# Designing a Binder for a PPM-Type Phosphatase Domain, One Candidate at a Time

One tyrosine stands out on the surface targeted here: the only one among the target residues the binder contacts, on a strand rich in small and greasy side chains. Nearby runs a second strand, more polar and partly acidic. A binder must satisfy both. The target is a PPM-type phosphatase domain-containing protein from Chloroflexota, and the binder is an 88-residue miniprotein. All structures and binding outcomes below were computed from predicted interfaces; none has been measured.

Target sequence: MAIYQRAQADGTEMGTTLTAALVINMRAYIVNVGDSRTYLFRDSAGLIQITRDHSLVASLVAFGQITPDEIYTHPDRSKIYRSLGQGDELHVDSFAIDLQPHDRLLLCSDGLWEMVRDPAIERVVRANDNPSVLCDRLVQMALRGGGCDNISVVVAEV

Starting binder sequence: MKKFEILSLEIDKEDPNENKAKVKNEDGEEITVKMGASPSFLKLSDDKQEKHLKIAFSLALTAPDEEPVIIIIDDDEDEKYFTDLINQ

Backbone model:
């Protein structure tokens, strides 16, 4: 089992989001705050976002106010409603999933998924390459897309 | 490095978004953290619900800010060690 992490940062804002996974005996426990994301890639199912963004635009999609594609262009796309430093109450989402051999977990900051849409992410993480190559490719794609934020990517294959 | 202690867990049997933990940090301060889970959480036995929340909460408190992290525990001995550690 191999884990590789790549980050490209030009300036780091002090913590406001969290996405983390713990894998125990082929089960993943995932926690999330904010708009960082955890994805599962499974060959039979494709790329699946496990976490739900804690952003205004994600709420607007859920209530039918905008389309999912508008998440990436909406004027308020950077607004989040939960972060680690917000208010008196810390509110974390958690998830548990059963893994299968060769599943891949992708954890990333918004610096990746704002620049690289899910179909392109899926094409990369489907490739028969080791996780370090996948991370490097995803970071480079985000940079070419005009990456304006810190880019953090972690891939693990079980 | 910050240490924490889980003082209590409050499991909501009807709303998986209303689970809570009371935690004491290294400075002796008690805080409440709300921990949401998927609807399938409600179908778990009491033991499995408690295990889920202890693991998720410990991960949330120990994971580094701003950076995604994956932790892998891949044998029964390491699992027991990790579980014992987070229940201190």
């Amino acid at each position: 089992m191999a884990i590789y992490q790549r980050a490209q940062a030009d300036g780091t804002e002090m913590g406001t989001t969290l996405t983390a996974a713990l894998v125990i005996n082929m089960r993943a426990y995932i926690v999330n705050v904010g708009d960082s994301r955890t994805y599962l890639f499974r060959d039979s199912a494709g790329l699946i976002q496990i976490t739900r963004d804690h952003s205004l635009v994600a709420s607007l999609v859920a209530f039918g106010q905008i389309t999912p594609d508008e998440i990436y262009t909406h004027p308020d796309r950077s607004k989040i409603y939960r972060s680690l430093g917000q208010g008196d109450e810390l509110h974390v989402d958690s998830f548990a999933i059963d893994l299968q051999p060769h599943d891949r977990l992708l954890l990333c900051s918004d610096g990746l998924w704002e620049m690289v849409r899910d179909p392109a992410i899926e094409r990369v993480v489907r490739a028969n390459d080791n996780p370090s190559v996948l991370c490097d490719r995803l970071v480079q794609m985000a940079l070419r897309g005009g990456g304006c934020d810190n880019i953090s990517v972690v891939v693990a294959e079980v | 490095m910050k240490k924490f202690e889980i003082l209590s867990l409050e499991i909501d049997k009807e709303d998986p978004n209303e689970n809570k933990a009371k935690v004491k940090n290294e400075d002796g301060e008690e805080i409440t953290v709300k921990m949401g889970a998927s609807p399938s959480f409600l179908k778990l036995s009491d033991d499995k619900q408690e295990k889920h929340l202890k693991i998720a909460f410990s991960l949330a408190l120990t994971a580094p800010d701003e950076e995604p992290v994956i932790i892998i525990i891949d044998d029964d001995e390491d699992e027991k060690y990790f579980t014992d550690l987070i229940n201190q």

The tyrosine is the target's Tyr29. In the starting model, His52 and Ile55 on the binder's helix 2 rested against it, while Leu59 on the same helix covered the target's Ala20, Ala21, Leu22 and Val31. Binder strand 3 paired with target residues 90 to 94, and binder strand 4 with residues 21 to 23. Each candidate below was built on the current lead, the best design so far.

## 1. Strand 3, positions 31 and 36

The substitutions were lysine in place of Ile31 and asparagine in place of Gly36. The affinity conferred by this pair was predicted to exceed that of the starting design, so both were carried forward. Position 31 had no steady target contact before or after. Gly36 had offered only backbone hydrogen bonds to the target's Val92 and Ser94. Asn36 kept those and added hydrogen bonds to His91 and Asp93, perhaps because a polar side chain suits these polar neighbors.

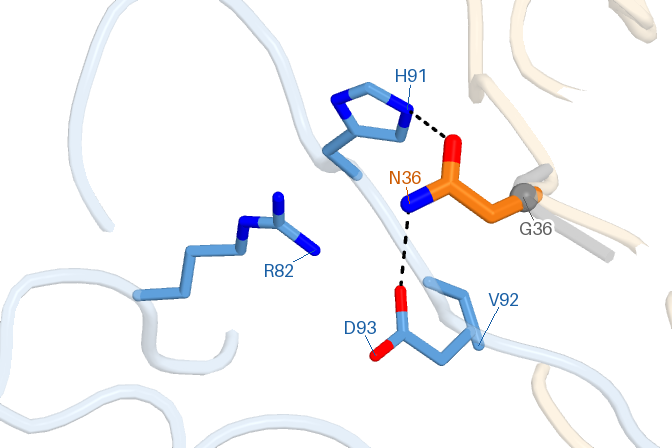
Asparagine (orange) in place of Gly36 (gray), with the target's Arg82, His91, Val92 and Asp93 in blue. Each close-up shows one of several predicted models, with close polar atoms joined by dashes; the discussion ignores those that don't recur across predictions.

## 2. Positions 42, 59 and 78

This candidate combined glutamine in place of Leu42, methionine in place of Leu59 and arginine in place of Asp78. Introducing the trio was predicted to decrease affinity greatly, and the current lead stayed. Residues 42 and 78 met no target residue in either model. Met59 still covered Ala20, Ala21 and Leu22 but lost Val31. The binder also shifted, and His52 lost its hydrogen bond to the target's Ser94. Those losses may have contributed.

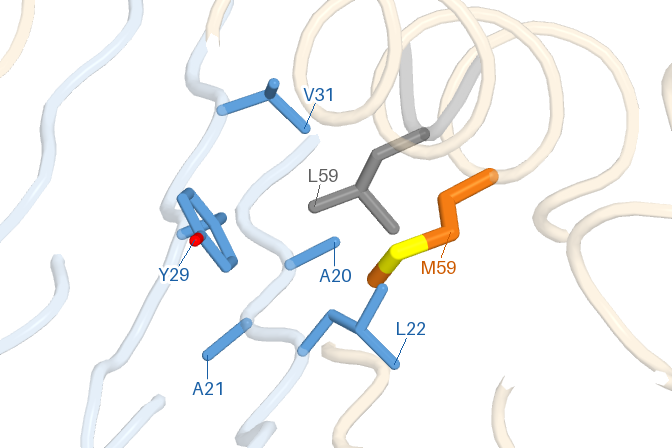
Methionine in place of Leu59, near the target's Ala20, Ala21, Leu22, Tyr29 and Val31.

## 3. Positions 34, 55 and 68

Here glutamate replaced Lys34, valine replaced Ile55 and isoleucine replaced Pro68. Should the binder carry all three, its affinity was predicted to fall sharply; none was kept. In the lead, Lys34 on strand 3 formed a salt bridge with the target's Glu89, Ile55 packed against Leu22 and Tyr29, and the loop residue Pro68 lay against Thr19, Leu107, Cys108 and Ser152. The new model gave no trustworthy placement, so its contacts cannot be read. Glutamate facing Glu89 would set like charges together, one possible contributor.

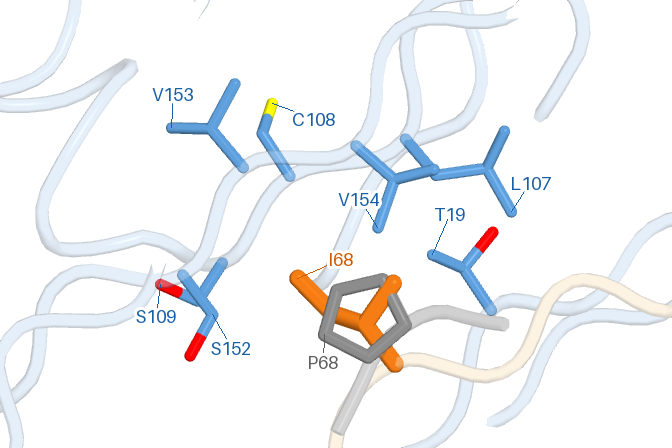
Isoleucine in place of Pro68, with the target's Thr19, Leu107, Cys108, Ser109, Ser152, Val153 and Val154.

## 4. Positions 63, 68 and 79

The substitutions were valine in place of Ala63, alanine in place of Pro68 and arginine in place of Glu79. Applied together, they were predicted to be highly detrimental to binding, and the lead was unchanged. Val63, in a loop, gained packing on the target's Leu18. Ala68 gave up proline's contacts for faint ones with Thr16 and Thr17, as a smaller side chain might. On helix 3, Glu79 had packed on Ile24 and bonded to Asn25; Arg79 instead bonded to the backbone of Val23. The whole binder shifted, so no single change can be blamed.

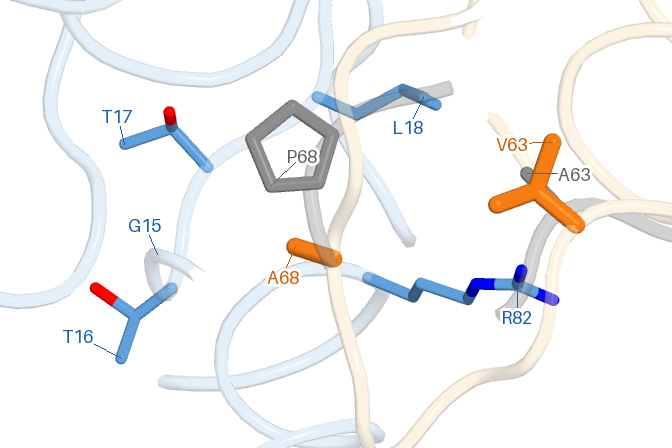
Alanine in place of Pro68 and valine in place of Ala63, the old binder laid onto the new pose, with the target's Gly15, Thr16, Thr17, Leu18 and Arg82.

## 5. Positions 63, 67 and 68

Three loop residues changed: tyrosine in place of Ala63, threonine in place of Glu67 and methionine in place of Pro68. The sequence containing them was predicted to bind the target far more loosely, and it was set aside. Yet Met68 kept all of proline's side-chain packing and added Val153 and Val154, while Thr67 gained backbone pairing with Thr19. Tyr63 only grazed Leu18. Elsewhere, Lys34 lost its packing on Glu89 and His52 its packing on Tyr29. The local contacts do not explain so large a drop.

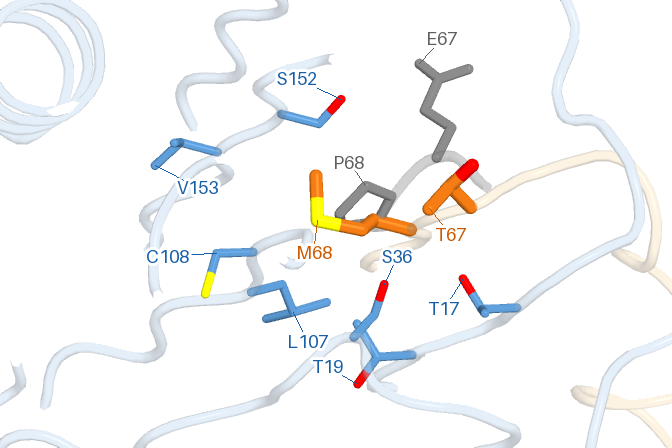
Methionine in place of Pro68 and threonine in place of Glu67, near the target's Thr17, Thr19, Ser36, Leu107, Cys108, Ser152 and Val153.

## 6. Positions 59 and 64

Mutant: methionine in place of Leu59 with alanine in place of Pro64; predicted classification: strongly affinity-reducing. The lead stood. Met59 kept every contact leucine had made and added Tyr29. In the loop, Pro64 had brushed Leu18, whereas Ala64 brushed Leu84. The binder shifted again, costing His52 its contact with Tyr29 and Ala60 its contact with Val31. These losses fit the direction of the prediction but do not separate the two substitutions.

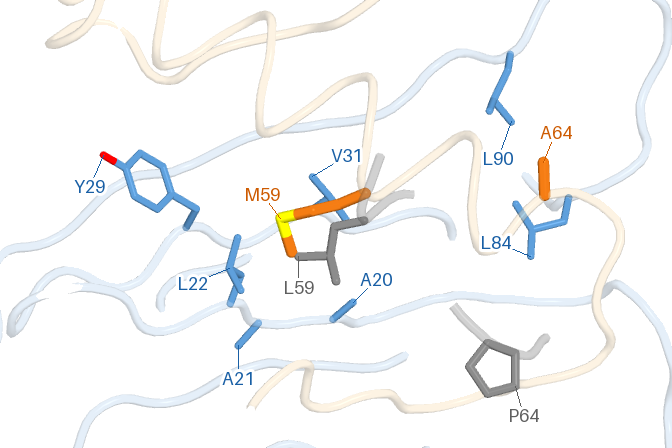
Methionine in place of Leu59 and alanine in place of Pro64, with the target's Ala20, Ala21, Leu22, Tyr29, Val31, Leu84 and Leu90.

## 7. Positions 34, 38 and 73

This candidate carried isoleucine in place of Lys34, proline in place of Ser38 and valine in place of Ile73. Its affinity was predicted to exceed that of the current lead, and all three became part of the new one. Ile34 lost the salt bridge with Glu89 but still packed on Glu89 and His91 and kept its backbone pairing with Leu90 and Val92. Pro38 touched Ser94 and Phe95 lightly. Val73, on strand 4, held all of isoleucine's contacts. Neighboring Thr32 gained backbone bonds to Asp88 and Leu90. The salt bridge, it seems, was not essential in this combination.

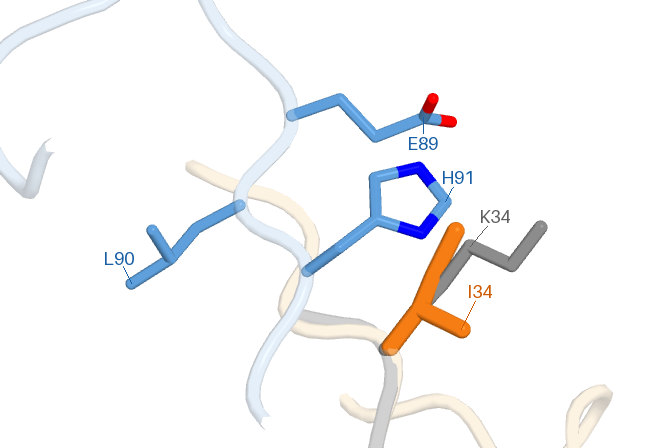
Isoleucine in place of Lys34, with the target's Glu89, Leu90 and His91.

## 8. Helix 2, positions 51 and 59

The substitutions were glutamate in place of Lys51 and methionine in place of Leu59. Introducing them was predicted to decrease affinity by a large margin, so the lead remained. Residue 51 only skimmed Tyr29 either way. Met59 again matched leucine's contacts and added Tyr29, but Ile55 and Val73 both lost Leu22. That thinner greasy packing may have mattered.

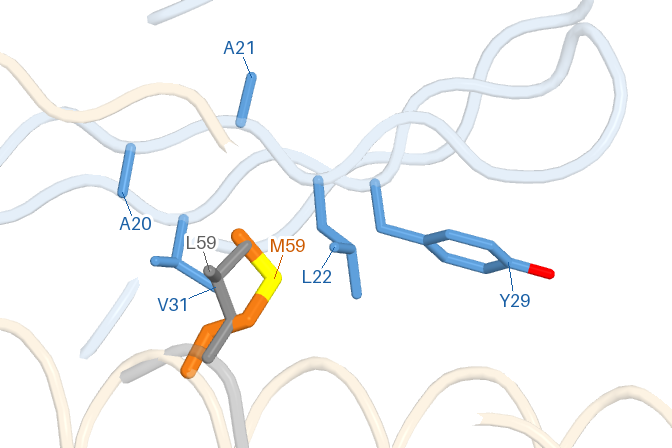
Methionine in place of Leu59 in the candidate with glutamate at 51, near the target's Ala20, Ala21, Leu22, Tyr29 and Val31.

## 9. Positions 8, 35 and 59

Glycine replaced Ser8, isoleucine replaced Met35 and methionine replaced Leu59. Should the binder carry these, its affinity was predicted to fall steeply; the lead was retained. Position 8 had no steady contact. On strand 3, Met35 had packed on Val31, Val92 and Ser94, while Ile35 kept only Val92, perhaps because its side chain is shorter. Met59 reached Tyr29 as before, and Ile55 lost Leu22.

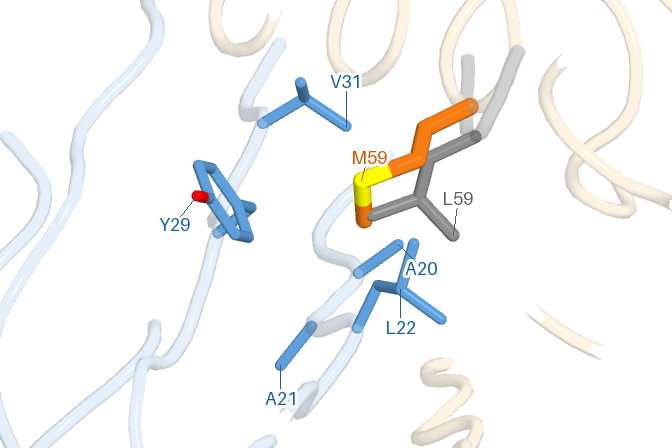
Methionine in place of Leu59 in the candidate with isoleucine at 35, with the target's Ala20, Ala21, Leu22, Tyr29 and Val31.

## 10. Positions 37, 66 and 70

The substitutions were methionine in place of Ala37, arginine in place of Glu66 and alanine in place of Ile70. Applied to this binder, they were predicted to be beneficial, and the trio joined the current lead. Met37 packed on Ser94, which the smaller alanine had only grazed. In the loop, Glu66 had packed on Thr16 and paired with Thr17 through its backbone; Arg66 packed on Met14 instead. On strand 4, Ala70 left only faint contacts where Ile70 had packed on Leu107, Val154 and Ala156. Gains and losses were mixed, so the source of the improvement is unclear.

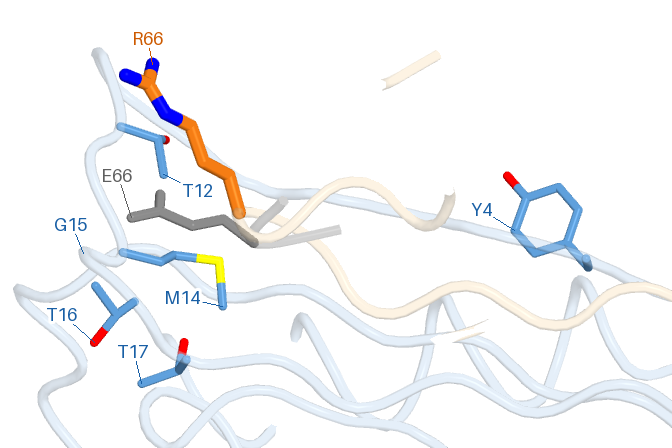
Arginine in place of Glu66, near the target's Tyr4, Thr12, Met14, Gly15, Thr16 and Thr17.

## 11. Helix 2, positions 46 and 59

This candidate had alanine in place of Asp46 and methionine in place of Leu59. The sequence was predicted to bind more loosely, and the lead held. Residue 46 met no target residue before or after. Met59 kept leucine's contacts and added Tyr29, but Ile55 lost Ile24. The contacts offer little else to account for the result.

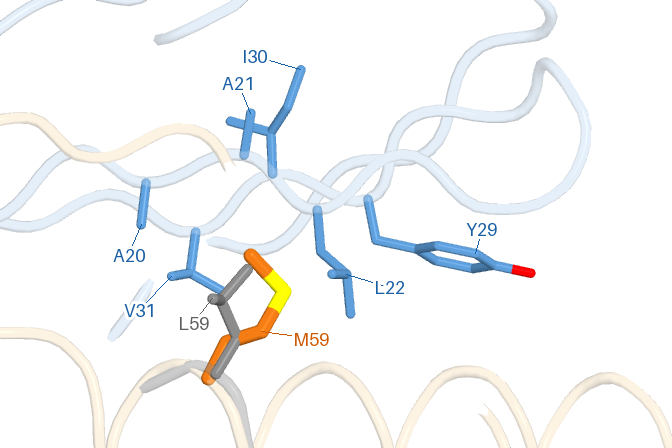
Methionine in place of Leu59 in the candidate with alanine at 46, with the target's Ala20, Ala21, Leu22, Tyr29, Ile30 and Val31.

## 12. Positions 50, 51 and 63

Mutant: leucine in place of Glu50, glutamate in place of Lys51 and methionine in place of Ala63; predicted classification: affinity-reducing. Nothing was carried forward. Residue 50 faced no target residue, and residue 51 still only skimmed Tyr29. Met63 gained packing on Ala20, but Leu59 lost Ala20 and Ala21. The larger residue may have crowded leucine's place.

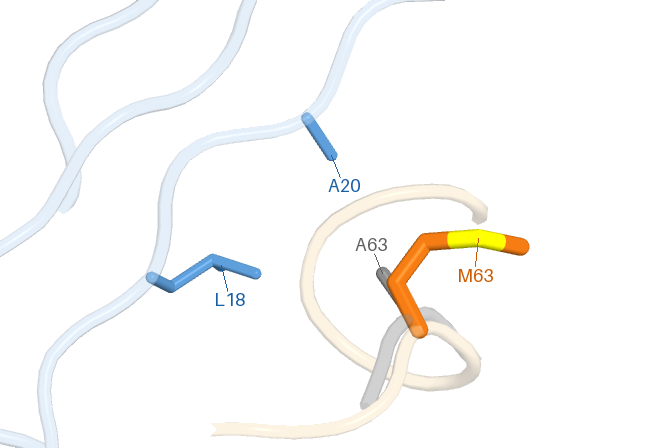
Methionine in place of Ala63, near the target's Leu18 and Ala20.

## 13. Positions 52, 55 and 68

Isoleucine replaced His52, leucine replaced Ile55 and arginine replaced Pro68. The affinity conferred by this set was predicted to trail far behind that of the lead, which stayed in place. His52 had packed on Tyr29 and bonded to Ser94, a bond that isoleucine's nonpolar side chain cannot make. Ile55 had touched Leu22, Ile24 and Tyr29, and Pro68 its usual four residues. No reliable pose emerged, so the new contacts remain unknown.

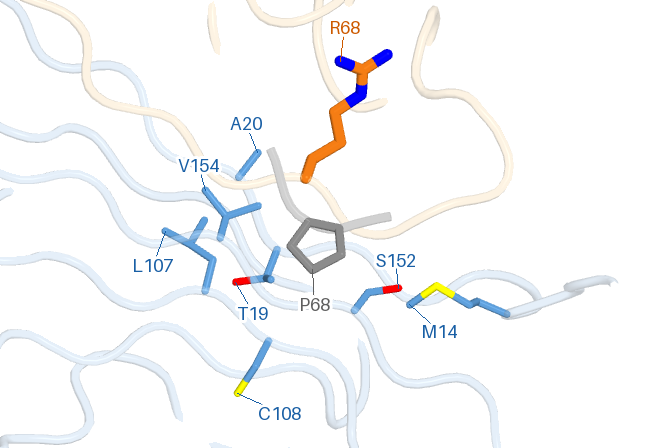
Arginine in place of Pro68, laid onto the earlier design's pose, with the target's Met14, Thr19, Ala20, Leu107, Cys108, Ser152 and Val154.

## 14. Positions 56, 65 and 72

The substitutions were tyrosine in place of Ala56, glutamate in place of Asp65 and valine in place of Ile72. Introducing them was predicted to decrease affinity, and the lead did not change. Tyr56 gained packing on Tyr29, Val31, Ser94 and Phe95, plus a hydrogen bond to Phe95's backbone. Glu65 packed on Thr16. Against that, Val72 lost Met1, His52 lost its bond to Ser94 and Ile55 lost Ile24. The bulky tyrosine may have won its contacts at its neighbors' expense.

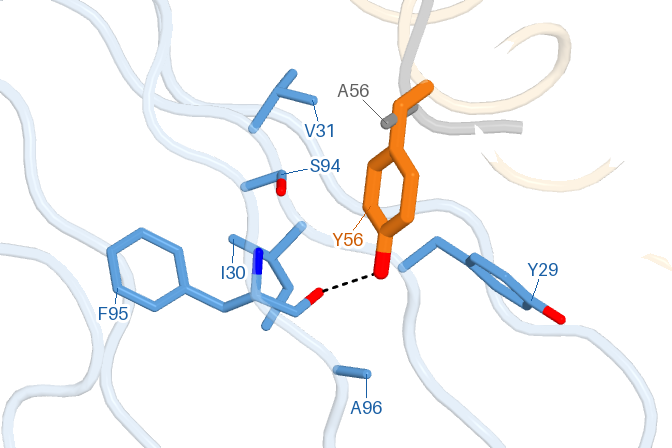
Tyrosine in place of Ala56, near the target's Tyr29, Ile30, Val31, Ser94, Phe95 and Ala96.

## 15. Positions 34, 55 and 59

This candidate carried leucine in place of Ile34, glutamate in place of Ile55 and valine in place of Leu59. Should the binder carry them, its affinity was predicted to fall drastically; the lead was kept. Ile55 and Leu59 had both packed into the greasy patch around Leu22. A charged glutamate probably suits that patch poorly, though the model again gave no dependable pose to confirm it.

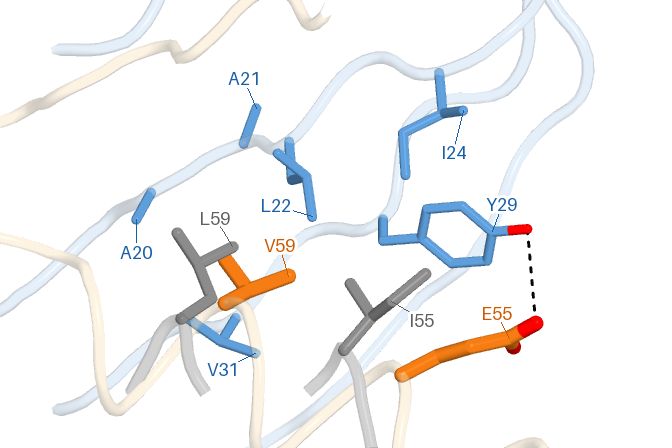
Valine in place of Leu59 and glutamate in place of Ile55, with the target's Ala20, Ala21, Leu22, Ile24, Tyr29 and Val31.

## 16. Positions 36 and 82

Isoleucine replaced Asn36 and leucine replaced Phe82. Applied together, they were predicted to be severely detrimental to binding, so the lead stood. Ile36 kept the backbone pairing with Val92 and Ser94 and packed on Val92, but could not replace asparagine's hydrogen bond to Asp93. On helix 3, Leu82 barely met Leu22, where Phe82 had packed firmly. Either loss could have contributed.

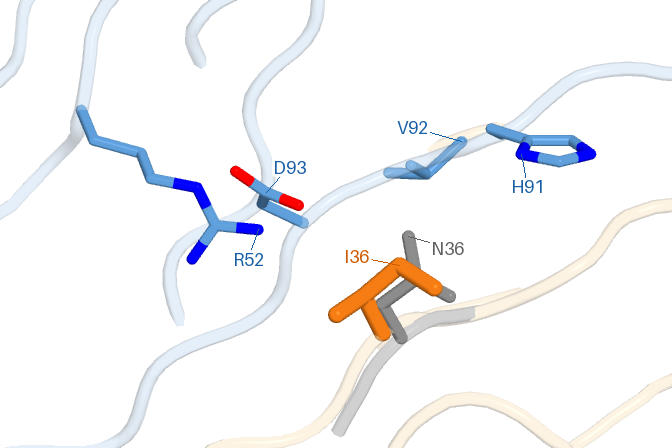
Isoleucine in place of Asn36, with the target's Arg52, His91, Val92 and Asp93.

## The best design and its lessons

The best design overall was the candidate from section 10, with eight substitutions accumulated over sections 1, 7 and 10. It was predicted to bind far better than the starting design.

Final binder sequence: MKKFEILSLEIDKEDPNENKAKVKNEDGEEKTVIMNMPPSFLKLSDDKQEKHLKIAFSLALTAPDREPVAIIVDDDEDEKYFTDLINQ

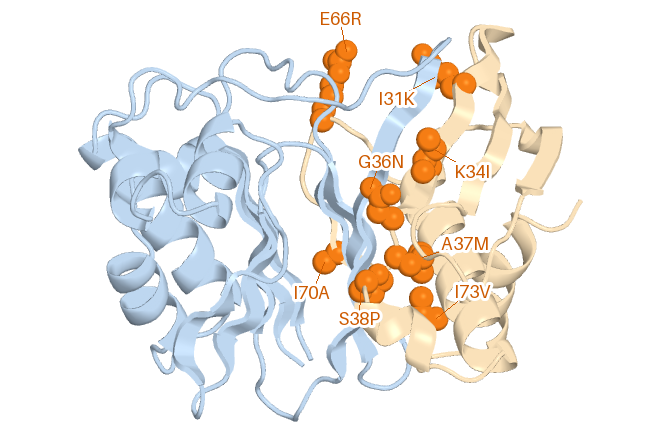
The whole final complex, target pale blue and binder pale orange, with side chains that differ from the start as orange spheres.

The predictions favor a binder that pairs along two target strands and fills the greasy patch between them. On strand 3, they favor isoleucine at 34 and asparagine at 36, the latter for its polar reach toward Asp93. On strand 4, backbone pairing through 69, 71 and 73 carries the contact, and valine serves at 73.

On helix 2, they favor keeping His52, Ile55 and Leu59 facing Tyr29, Leu22 and their neighbors. Methionine at 59 appeared in five weaker candidates even though it mostly preserved leucine's contacts, but never alone, so the case against it is suggestive. Every replacement tried at Ile55 also came in a much weaker combination.

In the loops, Pro68 is best left alone: isoleucine, alanine, methionine and arginine all accompanied large predicted losses, again always with partners. Ala63 likewise looks best kept small. Arginine at 66 is compatible with the best design.

What to avoid, on this evidence, is acidic side chains at 34 or 55, and bulk added merely to gain contacts. Tyr56 and Met68 both touched more of the target, in candidates predicted to bind it less well.